Engineer: The target is a DUF2939 domain-containing protein from Sphingomonas, and its site is a largely helical, hydrophobic surface.

Target sequence: MRKGWTIASGAALALFALAYGASPYVAVRGFVAAARQGDAEKLRGAVDFPAVRADLKPQVAAAVTTRMQRDPQMRGNPFAGLGAILMPSILDRMIDSVVTPEGIAALVRAGKVGHAETESAAPRRVDYDFHYIALNRFDVALRRQGAAGDPVTLVFQRRGLFAWKLVRIALPQSSLIGPAEAPPAS

Starting 88-residue minibinder: QLRKLIYNIFKTNVEDVVMEKMKKLNSDGGGEELAELFPPALEASVKVYPAPQENPDLSEVFKVFIDLLFLMFSLAHEFYEERKRRRR

Modelled complex:
């Protein structure tokens, strides 16, 4: 009786530890499935949209600032001052419109239609790199095969013993800015 | 479909913000003159910019928005220079 109870308790602890440690992988698979389906309701449960929007805004704003500083025609443009005033507000509005359960679902469904029309050609594969950064933070780097750029990083945060939500999307600045401006070879 | 969706989001959000901010700047009078150039520049930008290819990730979607913004300001500047040239 006591030895059987001790073995059952040990098995329960092992199962708990496995479920606790494996929970972010399950959450990522659930997010990917919801994203592929364009399922706004499942995305609402898997993603902390206010956190993602708050994190994206400075990333996009930094890219815009860098591009403005690199573009000499914007310096001589009488609209450059208006751009500095208007662009942050325009970008905030666009992020707030796009980064919603319905907005992301719509983008995914529109992309799937385009993908289906060319699926027989040469579908692009995406590589996943998983990183357990801390007990409450799990990062997923997404890299399209053949792409030279840095990956898009999804940051998940633990919101319960086995529950996780996407809270940050780290966009590579090189993708938002584009290639460094250089004079073309003569 | 993706092309149309992205462009509609851009047009909707740019138009709203430009009109809102131009009301604030219009107290000087100069903002109203410049604001008149944004609607045609916006329309031209949407027509000229090539659509993103298939299966863009989110970074590519945001890059398209940024590219359209810069194109709109560049075209507004070209319209301003054309208007100034015609007045001489």
């Amino acid at each position: 009786m006591r030895k059987g109870w001790t073995i059952a308790s040990g098995a329960a602890l092992a199962l708990f530890a496995l479920a606790y440690g494996a929970s972010p992988y399950v959450a990522v698979r659930g997010f990917v499935a919801a994203a592929r389906q364009g399922d706004a309701e499942k995305l609402r449960g898997a993603v902390d949209f206010p956190a993602v929007r708050a994190d994206l805004k400075p990333q996009v704003a930094a890219a815009v600032t860098t591009r403005m500083q690199r573009d000499p025609q914007m310096r001589g443009n009488p609209f450059a001052g208006l751009g500095a005033i208007l662009m942050p507000s325009i970008l905030d509005r666009m992020i707030d419109s796009v980064v919603t359960p319905e907005g992301i679902a719509a983008l995914v469904r529109a992309g799937k239609v385009g993908h289906a029309e060319t699926e027989s050609a040469a579908p692009r594969r995406v590589d996943y790199d998983f990183h357990y950064i801390a007990l409450n933070r799990f990062d997923v780097a997404l890299r399209r095969q053949g792409a030279a750029g840095d990956p898009v990083t999804l940051v998940f945060q633990r919101r319960g013993l086995f529950a996780w939500k996407l809270v940050r999307i780290a966009l590579p600045q090189s993708s938002l800015i584009g290639p460094a401006e250089a004079p073309p070879a003569s | 479909q993706l092309r149309k969706l992205i462009y509609n989001i851009f047009k909707t959000n740019v138009e709203d913000v430009v009109m809102e901010k131009m009301k604030k700047l219009n107290s000087d009078g100069g903002g109203e003159e410049l604001a008149e150039l944004f609607p045609p520049a916006l329309e031209a930008s949407v027509k000229v910019y090539p659509a993103p290819q298939e299966n863009p990730d989110l970074s590519e979607v945001f890059k398209v928005f940024i590219d359209l913004l810069f194109l709109m300001f560049s075209l507004a500047h070209e319209f301003y220079e054309e208007r100034k040239r015609r007045r001489r």

Analyst: The structures are modeled, so every effect on binding is a prediction rather than a measurement.

Engineer: Does I66V, in binder helix 3, make a weaker or stronger partner?

Analyst: Apparently neither, by prediction. Isoleucine touches target V60, V64, R67 and L176, while the shorter valine keeps only V64, at no evident cost. The starting design remains the parent, our best so far.

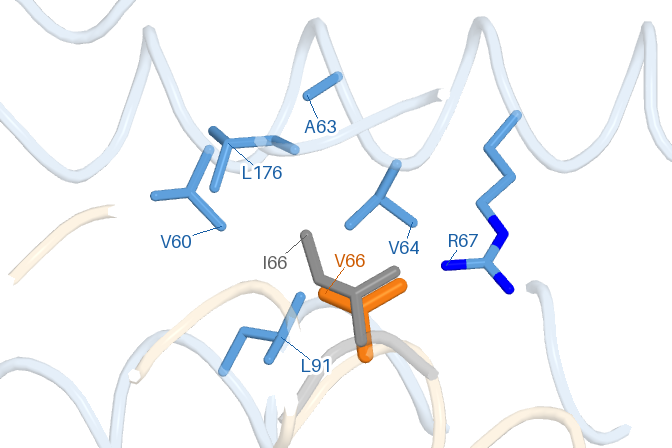
I66V beside target V60, V64, R67 and L176, with the old side chain gray, the new one orange and target residues blue. Only one of the repeated predictions is pictured each time, with dashes for its possible hydrogen bonds; the description keeps to bonds found in a majority of the models.

Engineer: Is N55S+F65M+I66E tolerated without loss of affinity?

Analyst: No, predicted affinity falls sharply. The parent's loop residue N55 hydrogen-bonds to target H115 and R144, and its F65 lies against target M94 and V98. The variant cannot be placed reliably. Burying glutamate among I66's mostly nonpolar neighbors is a plausible cause, though not an isolated one.

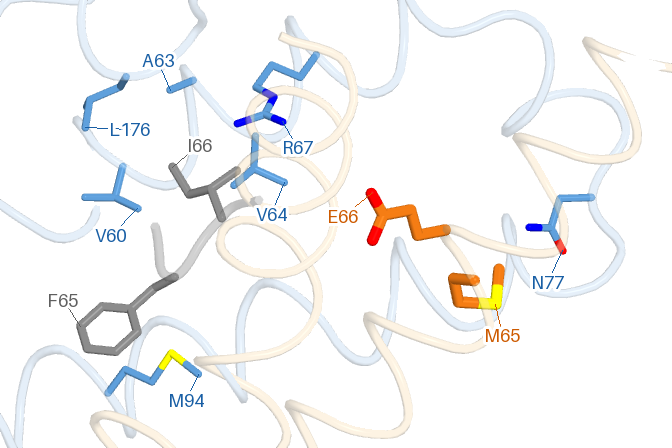
F65M+I66E laid onto the parent's pose, near target V60, V64, M94 and L176.

Engineer: How does D16R, in helix 1, compare with the parent?

Analyst: It is predicted to underperform badly. Binder D16 forms a salt bridge with target R93, so arginine probably turns attraction into repulsion, although the variant's placement is uncertain.

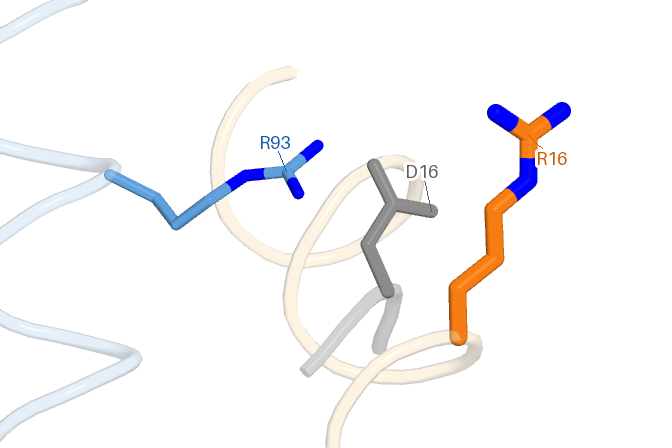
D16R beside target R93.

Engineer: Your verdict on F65H: tighter, looser or the same?

Analyst: About the same, as modeled, so the parent stays. The more polar histidine keeps target M94 but loses V98. Meanwhile, binder D57 replaces E60 in a salt bridge with target R144.

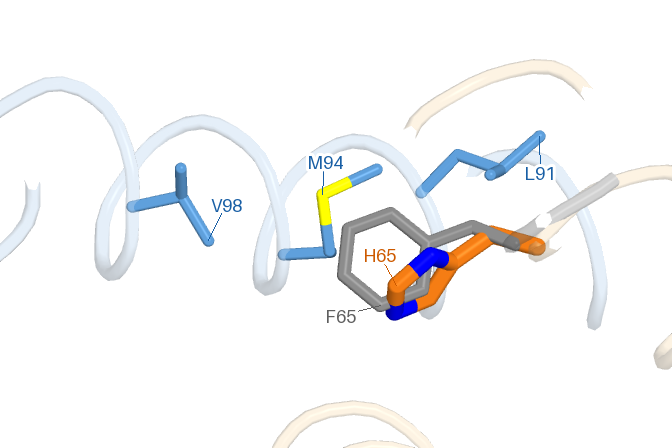
F65H with target L91, M94 and V98.

Engineer: Which binds more strongly, N13A or the parent?

Analyst: The variant is predicted stronger and becomes the parent. Alanine in helix 1 gives up a hydrogen bond to target S97 but still touches R93 and M94, and binder I9 now reaches M94 too. Its small size and preference for helices may outweigh the lost bond.

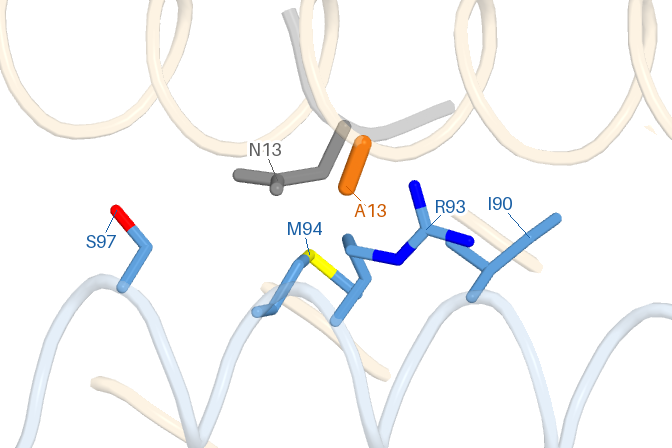
N13A with target I90, R93, M94 and S97.

Engineer: Is K21M+F65Y+I66W a weaker or stronger partner?

Analyst: Much weaker, the prediction suggests. Binder M21 retains target L86, and Y65 retains target M94 and V98. Binder W66 adds target A63 and R67 and bonds to L176's backbone, but binder S59 and K63 lose their contacts. Tryptophan may be too bulky here, though the other mutations could contribute.

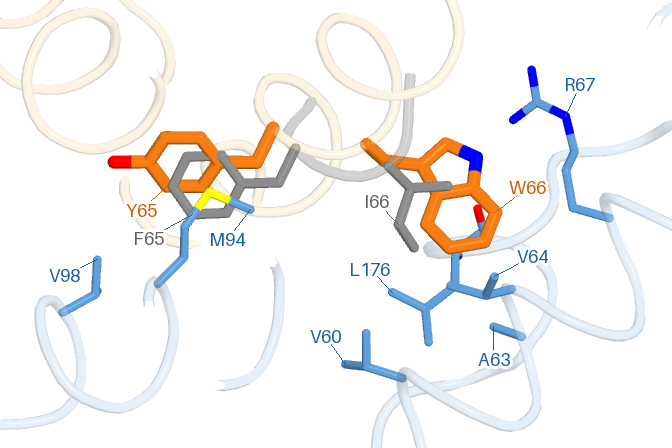
F65Y+I66W with target A63, V64, R67, M94, V98 and L176.

Engineer: Is L2Q+L5Q+F38M tolerated?

Analyst: Yes, with predicted affinity about unchanged, and the parent stays. Both helix 1 glutamines keep the leucines' contacts around target L107, and Q2 adds a hydrogen bond to that residue's backbone. In helix 2, M38 lets go of target F79, L82 and L86. These binder positions seem permissive.

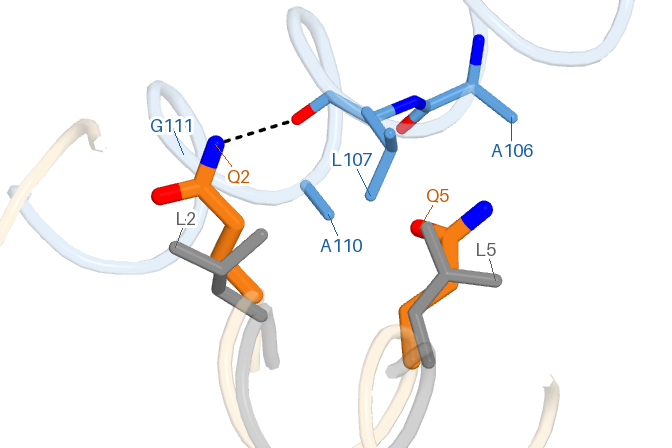
L2Q+L5Q with target A106, L107, A110 and G111.

Engineer: How does V17Y+K63W+S74L compare with the parent?

Analyst: It is expected to fall far short. In the parent, V17 meets target S89 and I90, K63 meets target L176, and S74 hydrogen-bonds to target Q73. Three larger side chains may crowd the interface, but without a dependable bound structure the cause stays open.

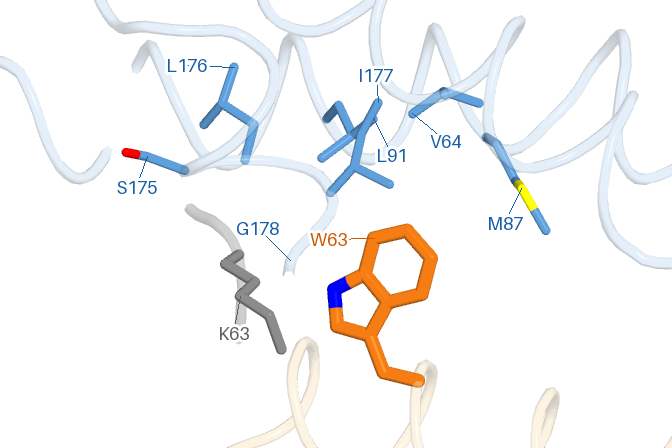
K63W laid onto the parent's pose, near target S175, L176 and I177.

Engineer: Tighter, looser or the same for A13W+M22I+F70Y?

Analyst: Far looser, by prediction. Binder F70 nestles among target V64, R67, M68, M74 and M87; tyrosine bonds to target D71 but abandons V64, M68 and M87. Binder W13 shifts from target M94 toward L86 and S89, while binder position 22 still only grazes target L82. Bulk at 13 or a hydroxyl at 70 could be responsible.

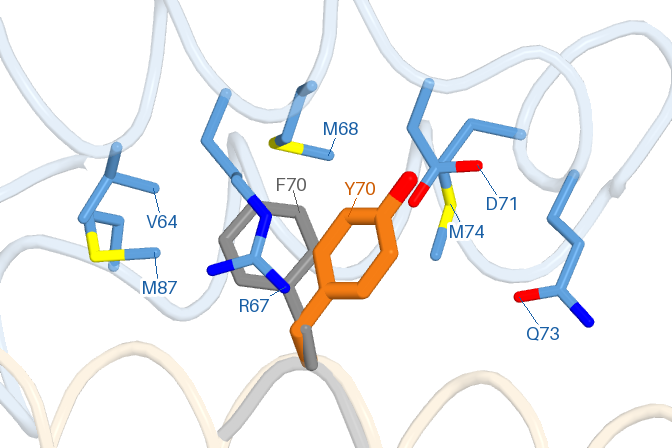
F70Y with target V64, M68, D71, M74 and M87.

Engineer: Rank I9A+F65M+L69T against the parent.

Analyst: The variant appears stronger in the model and becomes the parent. Binder A9 largely withdraws from target M94 and V98, and T69 keeps only target M87. Flexible M65 keeps target M94 and trades V98 for L91 and I95, while binder L58 and V61 gain target L107. Slimmer side chains may let the helices settle differently, but no single mutation can take the credit.

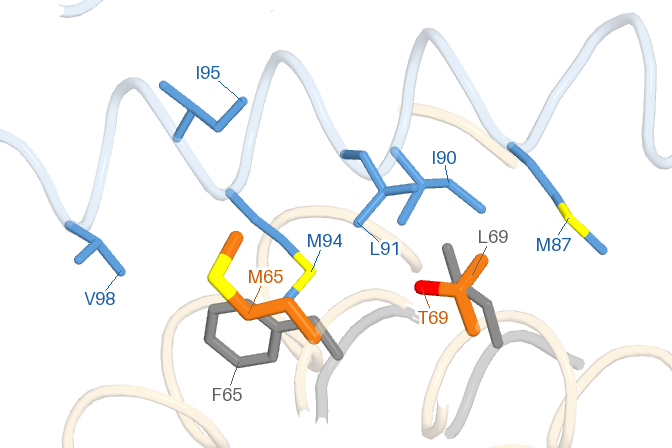
F65M+L69T with target M87, L91, M94 and I95.

Engineer: Does L5M+L34M+S59A give a weaker or stronger partner?

Analyst: Neither, as computed, so it is not kept. Binder position 5 moves from target V98 to G103, M34 adds target L82 alongside F79, and position 59 stays marginal. These mild swaps seem to leave the core alone.

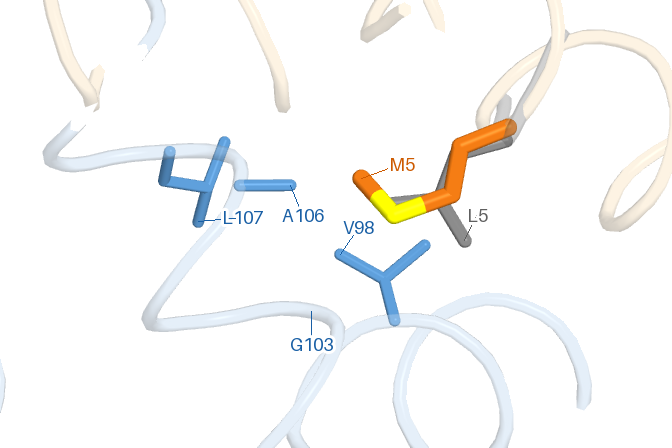
L5M with target V98, G103, A106 and L107.

Engineer: Is L25N+F62L+H77K tolerated?

Analyst: No, predicted affinity drops. Binder L62 keeps target L56 but exchanges L171 for V60 and L176. Binder K77 keeps target N77 but loses P78 and F79, and position 25 no longer brushes target L82. Losing either ring may cost packing, though the effects are not separated.

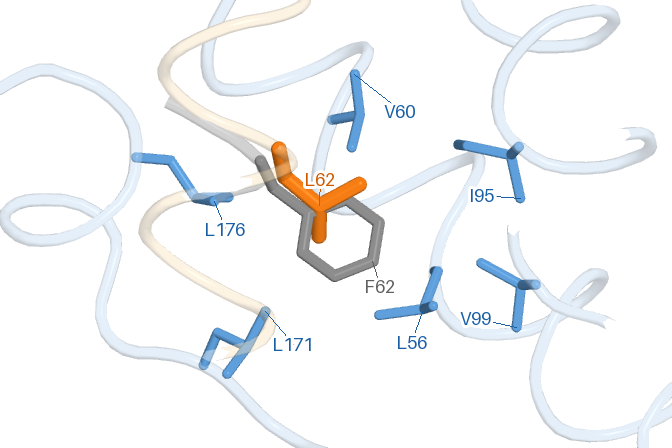
F62L with target L56, V60, L171 and L176.

Engineer: How does S74Y compare with the parent?

Analyst: It probably matches it in predicted binding, and the parent stays. This helix 3 position swaps a hydrogen bond to target Q73 for packing against the same residue, apparently an even trade.

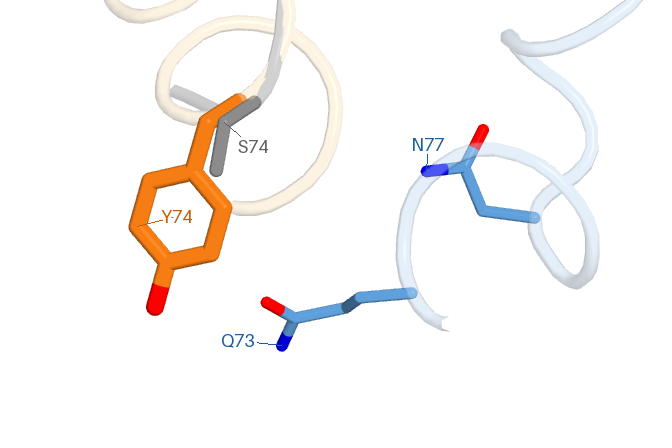
S74Y with target Q73 and N77.

Engineer: What is the verdict on F38L?

Analyst: About the same modeled binding, so it is not carried forward. Leucine loses the ring's hold on target F79 and L82, which again suggests that this helix 2 contact is dispensable.

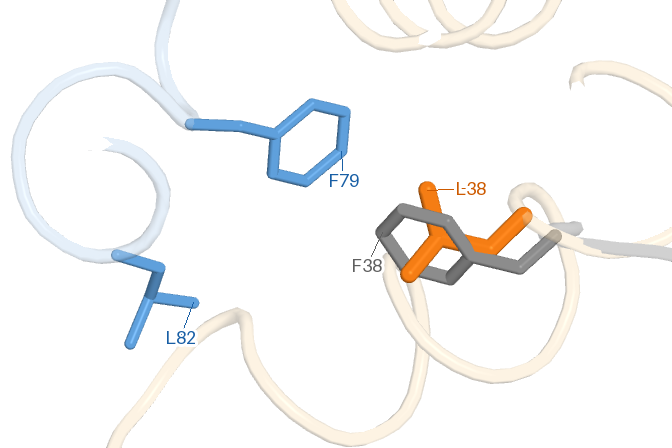
F38L with target F79 and L82.

Engineer: Which binds more strongly, A13F+D16Y+N55S or the parent?

Analyst: The parent, by a wide predicted margin. Binder Y16 loses the salt bridge to target R93, F13 trades target I90 for S97, and S55 leaves target K112 and R144 for G111 and H115. The missing charge echoes D16R and the bulk echoes A13W, but neither is isolated here.

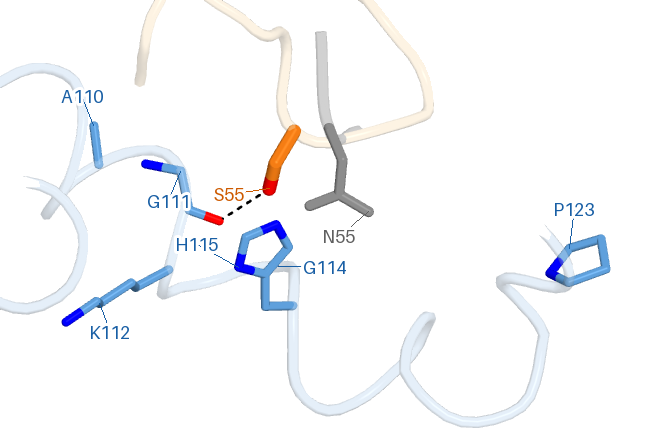
N55S with target G111, K112 and H115.

Engineer: Is L58E+V61I+M72H a weaker or stronger partner?

Analyst: Much weaker, it appears from the model. In helix 3, E58 loses target L107 and V152, I61 also loses L107, and H72 no longer grazes target I90. Binder E60's salt bridge to target R144 goes too. A charge in leucine's nonpolar niche is a likely contributor.

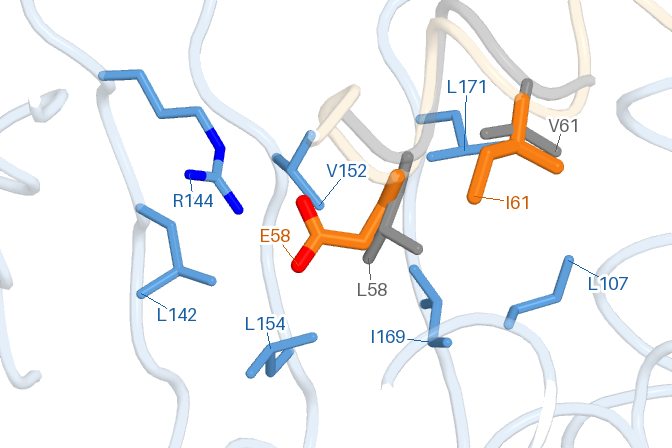
L58E+V61I with target L107, R144, V152 and L171.

Engineer: Which design is best overall?

Analyst: I9A+N13A+F65M+L69T, predicted to bind better than the start, with a confidently modeled interface.

Final sequence: QLRKLIYNAFKTAVEDVVMEKMKKLNSDGGGEELAELFPPALEASVKVYPAPQENPDLSEVFKVMIDLTFLMFSLAHEFYEERKRRRR

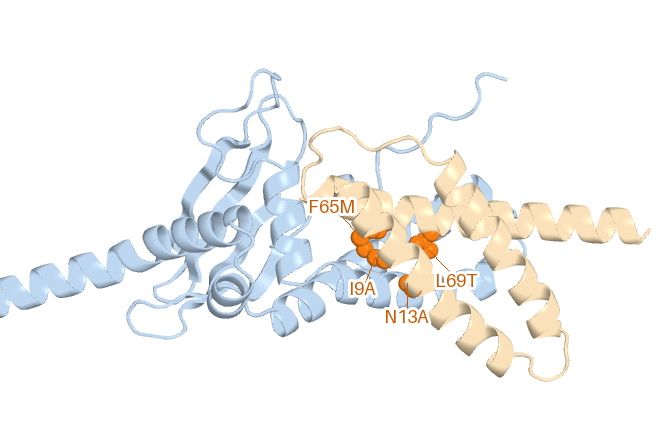
The final complex, with the target pale blue, the binder pale orange and the side chains of I9A+N13A+F65M+L69T as orange spheres.

Engineer: What does this target want from a binder?

Analyst: The predictions favor a hydrophobic face on helix 3: L58, V61, F62, M65, I66, F70 and F73, covering target residues such as L56, M87, L91, M94 and L107. Around it, binder D16 pairs with target R93, the best-supported charge preference, while binder E60 and D67 pair with target R144 and R67.

They also favor alanine at binder position 13, and A9, M65 and T69 as a set. Positions 2, 5 and 38 tolerate change. They argue against reversing the charge at 16 and, less certainly because those mutations come in groups, against acids at 58 or 66, large rings at 13 or 66, and a hydroxyl at 70.